Biochemist: The target is metalloproteinase inhibitor 2 from the killifish Austrofundulus limnaeus, possibly just one domain of it. The site spans several strands, a loop and the adjoining helix.

Target sequence: MSSLEDLCNSEAVISVSVIGKKEVDNGAMIKYSVHAIQVYKGPVGGIDAVYSPLGCAVDLQADWTQYVITGGLEADGTVHITSCNFIKRWDELSDDELNLLKNYQNSCK

Starting binder: QPNQLQKLTDEEIKEGIKPINRLIRKAQRQQQQQGQQGQQGRRRQEYLETLQQRKQELRRIRQQRRRRQRRRQ

This is the structural model for those sequences.
């Protein structure tokens, strides 16, 4: 699946700083506390956490590192991510990835 | 985009400065190694400025909260 298809198909496309990490839901999930920097797609003003299943290969650093993340929205509005999502440190984005992030919505479907 | 850091707990505010200083140092090294030209150079400069602003805002919030605590004593 191309990076364009990943962005177009994701319900959330966001840039966040990751400030906390804890197990929740009796150890079934990891909750990453985040501070949203940019919401390219998803709920405006409502993102303060993202969730991943425990044992998934997602491992965000809870040290204020900024990431660009894609994810799904659950019925309750929470953002959920797996290792299949786009997850990359902001300072490691290529020029092509930056351009895609800014412009992908023009090319969806 | 400026972000509202006021929702963070006292612990998150207090513990945020050291990691942000590490990120600032890393960003400064990347800027020196890779230069400031082009889209990547502008992105690195903007990122560094954002980190510095975030650090200053955390310090401001912490100072404001400390003043409120002292008034209540």
């Amino acid at each position: 699946m191309s990076s364009l298809e990943d962005l177009c198909n994701s319900e959330a496309v966001i840039s966040v700083s990751v400030i906390g990490k804890k197990e929740v839901d009796n150890g079934a999930m990891i909750k990453y506390s985040v501070h949203a920097i940019q919401v390219y797609k998803g709920p405006v003003g409502g993102i303060d956490a993202v969730y991943s299943p425990l044992g998934c290969a997602v491992d965000l650093q809870a040290d204020w590192t900024q990431y660009v993340i894609t994810g799904g929205l659950e019925a309750d509005g929470t953002v959920h991510i797996t290792s299949c999502n786009f997850i990359k440190r902001w300072d490691e984005l290529s020029d092509d990835e930056l351009n895609l992030l800014k412009n992908y919505q023009n090319s969806c479907k | 985009q400026p972000n509202q850091l006021q929702k963070l707990t006292d612990e998150e505010i207090k513990e945020g400065i050291k990691p942000i200083n590490r990120l600032i140092r890393k960003a400064q090294r990347q800027q020196q190694q890779q230069g400031q030209q082009g889209q990547q150079g502008r992105r690195r400069q903007e990122y560094l400025e954002t980190l510095q602003q975030r650090k200053q805002e955390l310090r401001r919030i912490r100072q404001q909260r400390r003043r409120r605590q002292r008034r209540r004593q």

How does the binder sit?

Structural biologist: Its N-terminal loop and two helices gather around target W64, and the second helix also reaches the target stretch from W90 to N99. All structures and outcomes here are computed, with no experiment to confirm them. Each variant is built on, and compared with, the best design so far.

Biochemist: What does E12R+L23I do to the binder?

Structural biologist: It is strongly disfavored by the calculation. In the first helix, E12 originally touches target I19, and L23 lies against target W64. The variant has no reliable placement, so either the charge reversal or the altered branching could be responsible.

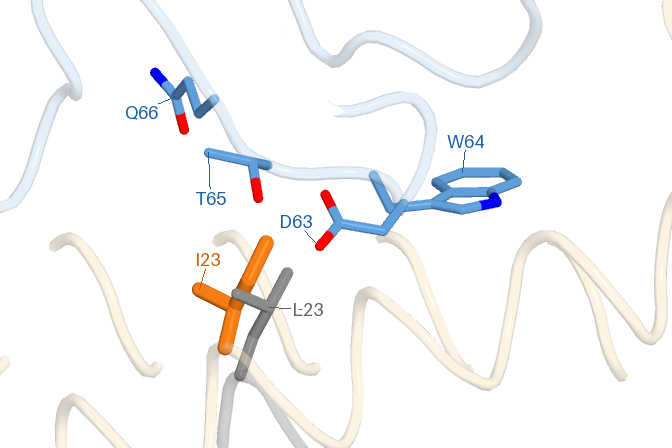
L23I laid onto the earlier pose near target D63, W64, T65 and Q66, with the old side chain gray, the new one orange and target residues blue. The close-ups each come from a single predicted structure, whose polar contacts are dashed; the text goes by what most predictions agree on, which may be fewer bonds.

Biochemist: And Q30M, in the same helix?

Structural biologist: That is predicted to weaken binding greatly. Q30 only grazes target D91, and the methionine variant cannot be positioned with confidence. So faint a contact doesn't explain the loss.

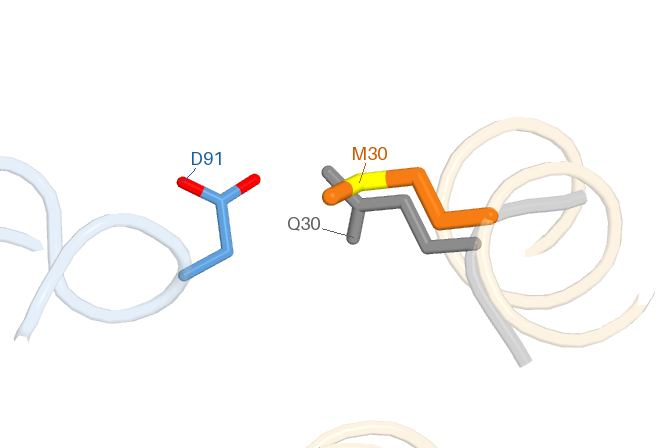
Q30M beside target D91.

Biochemist: What about P19S+Q39L?

Structural biologist: The pair is predicted to stabilize the complex greatly, and both swaps are kept. In the first helix, S19 retains proline's contact with target D63 but loses target W64. In the second, L39 gives up hydrogen bonds to target N99 and the D95 backbone, resting against D95 and L98. Binder R43 also gains a hydrogen bond to the target D91 backbone. Removing a helical proline could help, as could the nonpolar contact, but their effects aren't separated.

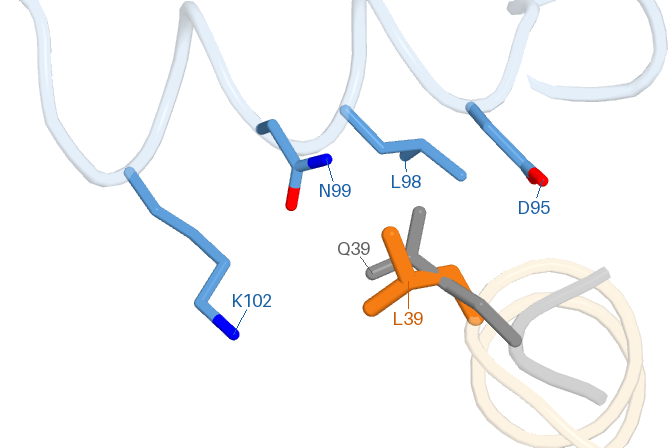
Q39L among target D95, L98, N99 and K102.

Biochemist: How does L8Y+Q40E fare?

Structural biologist: The calculation disfavors it heavily and leaves its placement uncertain. L8, in the N-terminal loop, contacts target W64, while Q40, in the second helix, hydrogen-bonds to target D95 and the L93 backbone. Tyrosine might crowd the tryptophan, or glutamate might repel the aspartate.

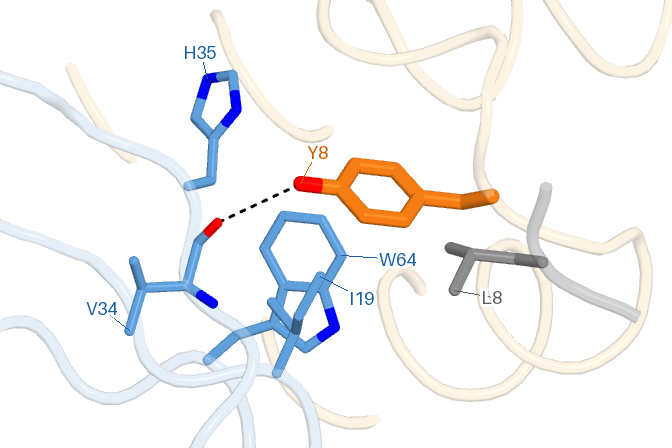
L8Y near target I19, V34, H35 and W64.

Biochemist: Suppose the first helix gets K26R.

Structural biologist: Binding is predicted to strengthen, so the swap stays. Lysine forms a salt bridge with target D91, whereas arginine bridges both D91 and E92. Its broad guanidinium group seems to suit this acidic pair, although target R89 remains close with the same charge.

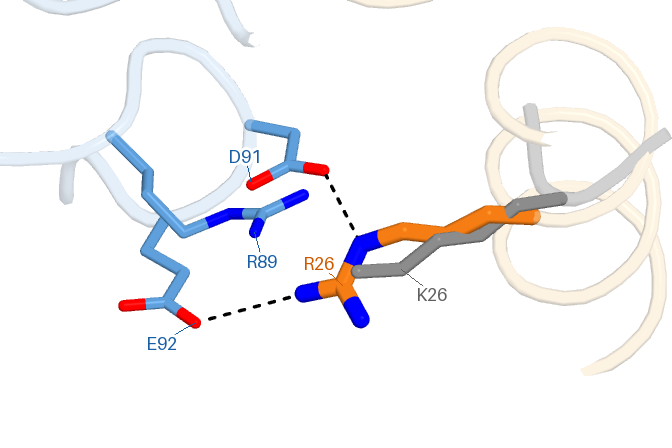
R26 replacing lysine near target R89, D91 and E92.

Biochemist: What happens with L58E?

Structural biologist: It is predicted to destabilize the complex severely. L58, in the second helix, is one of the nonpolar side chains around target W64. No dependable arrangement emerges with glutamate, probably because a charge is costly against that ring.

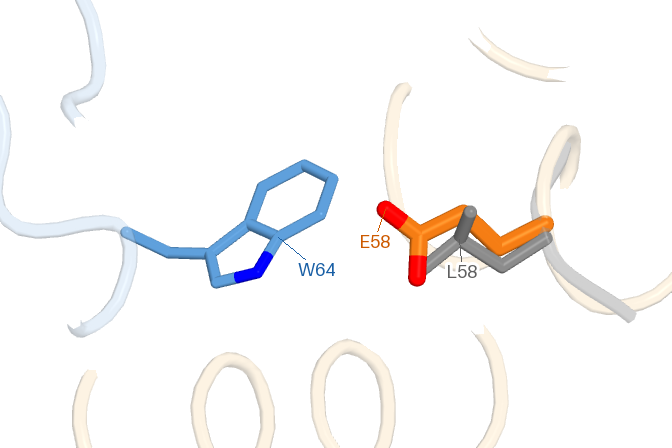
L58E laid onto the earlier pose beside target W64.

Biochemist: And E46Q?

Structural biologist: Predicted binding is essentially unchanged, and the swap isn't kept. Neither side chain at this second-helix position makes lasting contact with the target, which may be why the charge matters little.

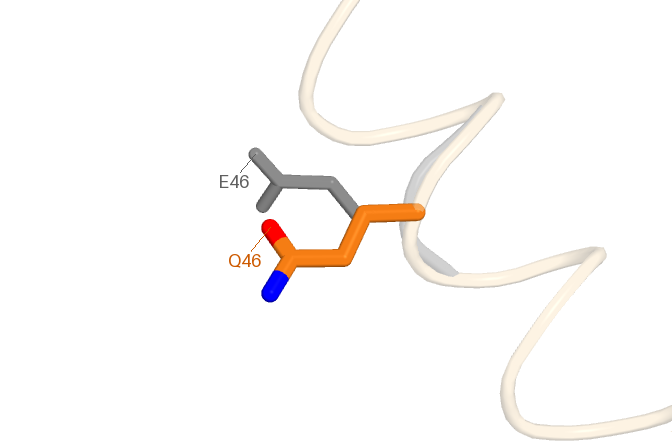
E46Q, with no target residue near enough to draw.

Biochemist: What does L23Y do?

Structural biologist: This variant is strongly disfavored by the calculation. Leucine sits against target W64 and T65, and with tyrosine the binder finds no convincing position. The space may be too small for an aromatic ring.

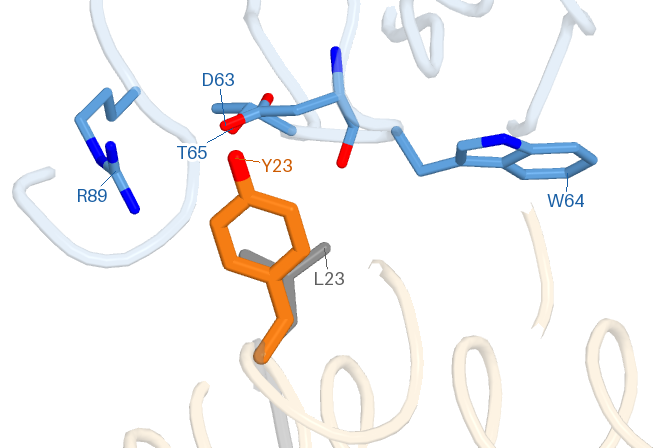
L23Y overlaid on the earlier pose near target D63, W64, T65 and R89.

Biochemist: How about R54L, in the second helix?

Structural biologist: It is predicted to stabilize the complex and is carried forward. Arginine touches and hydrogen-bonds to target H35, while leucine lies against both H35 and W64. Covering the two rings apparently outweighs losing that bond and some contacts elsewhere, including the salt bridge from binder R26 to target E92.

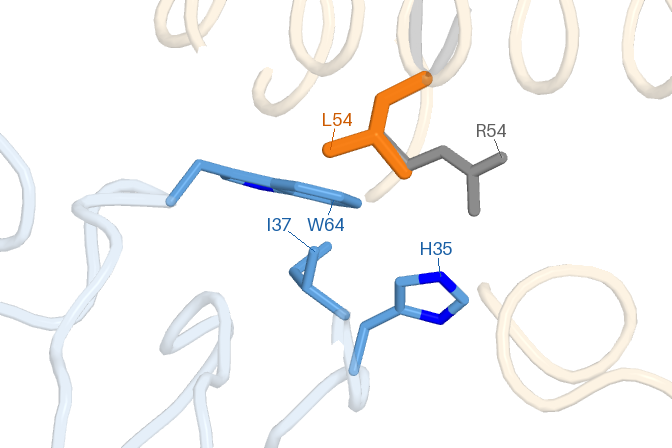
R54L near target H35, I37 and W64.

Biochemist: And Q37E?

Structural biologist: The calculation is about neutral, so glutamine stays. This position, in the loop between the binder's helices, has no persistent partner on the target before or after.

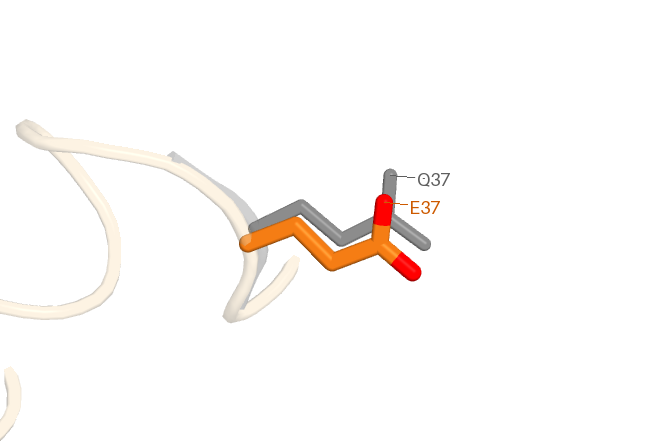
Q37E, with no target residue close enough to show.

Biochemist: What comes of L23A+Y47F?

Structural biologist: The complex is predicted to be about as stable as before, and neither swap is adopted. A23 loses target W64 and only brushes D63 and T65. In the second helix, F47 keeps tyrosine's contacts with target W90 and D91 and exchanges Q66 for T65 and R89. Binder R26 and R43 gain salt bridges to target D63 and D95, respectively, so gains may offset losses.

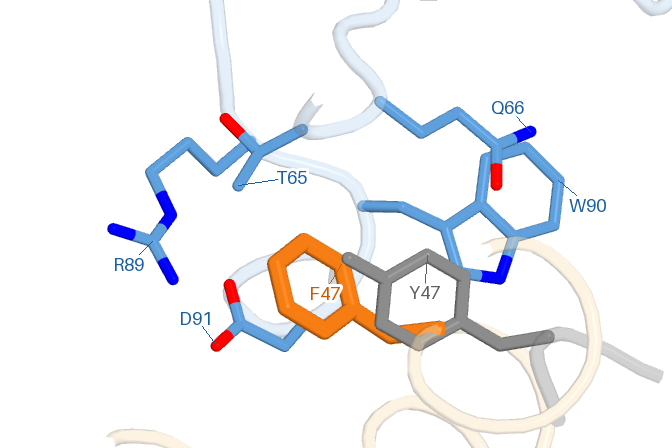
Y47F among target T65, Q66, R89, W90 and D91.

Biochemist: And L5Q+L23I?

Structural biologist: Together they are predicted to weaken binding sharply, and no trustworthy complex results. Beforehand, L5 in the N-terminal loop touches target H35 and W64, and L23 also meets W64. Polar glutamine may suit those rings poorly. L23I now appears in two strongly disfavored variants, which is suggestive, but never alone.

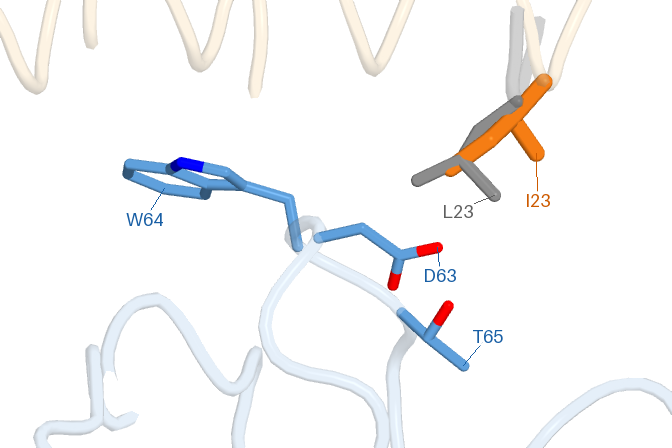
L23I near target D63, W64 and T65.

Biochemist: What about R43Y, in the second helix?

Structural biologist: It is disfavored by the calculation. Arginine hydrogen-bonds to the backbone of target W90 and D91, and lies along both residues and L98. Tyrosine touches L98 and K102 instead, and the missing hydrogen bonds are a likely cost.

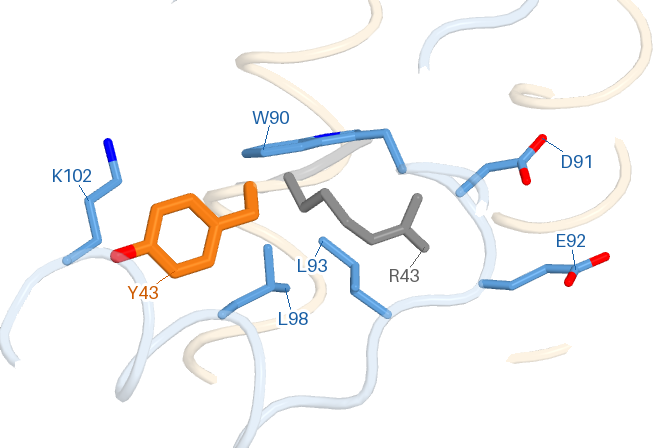
R43Y near target W90, D91, L98 and K102.

Biochemist: And R43Q?

Structural biologist: That is predicted to destabilize the complex too. Glutamine keeps contact with target W90 and L98 but makes neither backbone bond, and binder Q40 loses its hydrogen bond to target D95. Both replacements suggest that this loop prefers arginine's reach and hydrogen-bond donors.

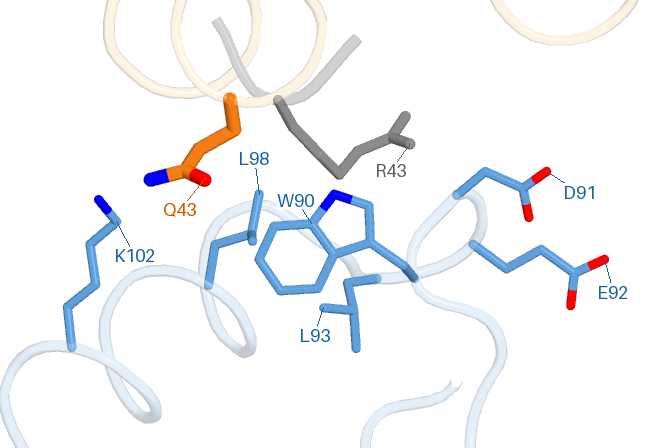
R43Q near target W90, D91 and L98.

Biochemist: What does Q1S+Q4V+L5M+I24M do?

Structural biologist: The calculation favors it, and all four swaps are kept. In the N-terminal loop, S1 loses a faint touch on target G45, V4 contacts target H35 where glutamine met D48, and M5 preserves leucine's contacts with target H35 and W64. Binder L8 regains target I19, while position 24 in the first helix has no lasting target contact either way. Better nonpolar coverage of the strands may help, but no single swap can be credited.

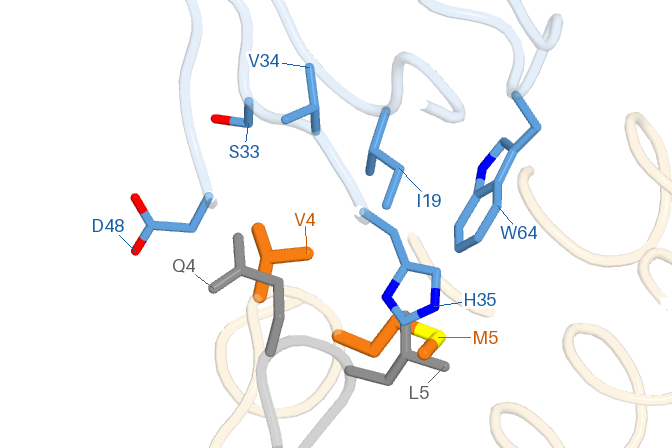
Q4V and L5M near target I19, H35, D48 and W64.

Biochemist: And Q40A+Q52L?

Structural biologist: Weaker binding is predicted. Alanine gives up Q40's hydrogen bonds to target D95 and the L93 backbone, and hardly reaches D95. Position 52, also in the second helix, makes no regular target contact with either residue. The lost bonds are the likelier cause, although the swaps come together and binder V4 also leaves target H35.

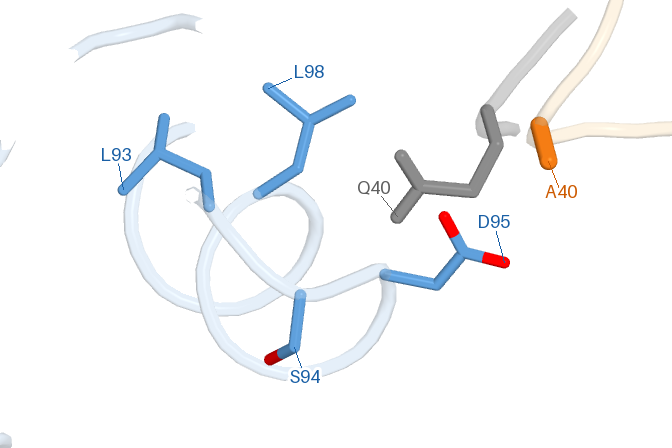
Q40A near target L93, S94, D95 and L98.

Biochemist: Which design is best overall?

Structural biologist: The one carrying Q1S+Q4V+L5M+P19S+I24M+K26R+Q39L+R54L. It is strongly favored over the start by the calculation, and its interface is modelled with confidence.

Final binder: SPNVMQKLTDEEIKEGIKSINRLMRRAQRQQQQQGQQGLQGRRRQEYLETLQQLKQELRRIRQQRRRRQRRRQ

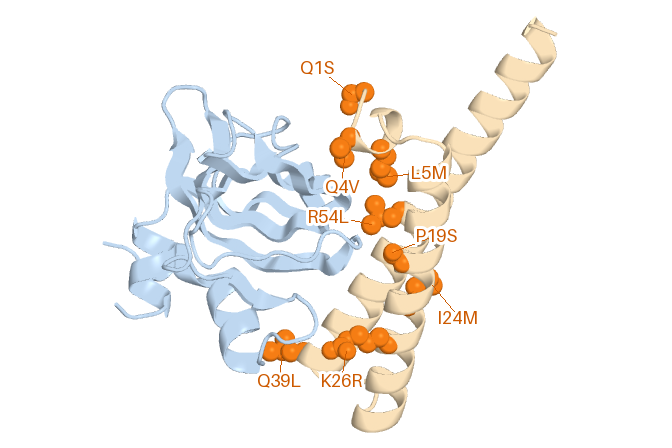
The whole final complex, with the target pale blue, the binder pale orange and side chains that differ from the start as orange spheres.

Biochemist: So what does this target want from a binder?

Structural biologist: The predictions favor a nonpolar cluster around target W64 and H35, supplied by binder V4, M5, L8, I20, L23, L54 and L58. At the target's acidic loop they favor polar partners: binder R26 for salt bridges to D91 and E92, R43 for the backbone, and probably Q40 for L93 and D95. Alongside these, binder L39 rests on target D95, and an aromatic residue at binder position 47 meets target W90.

They argue against glutamate at binder position 58, tyrosine at 23, tyrosine or glutamine at 43 and, for unclear reasons, methionine at 30. Isoleucine at 23, glutamine at 5, tyrosine at 8, arginine at 12 and glutamate or alanine at 40 are suspect only from combined swaps. Changing the charge at binder position 37 or 46, which have no lasting target contact, makes little predicted difference.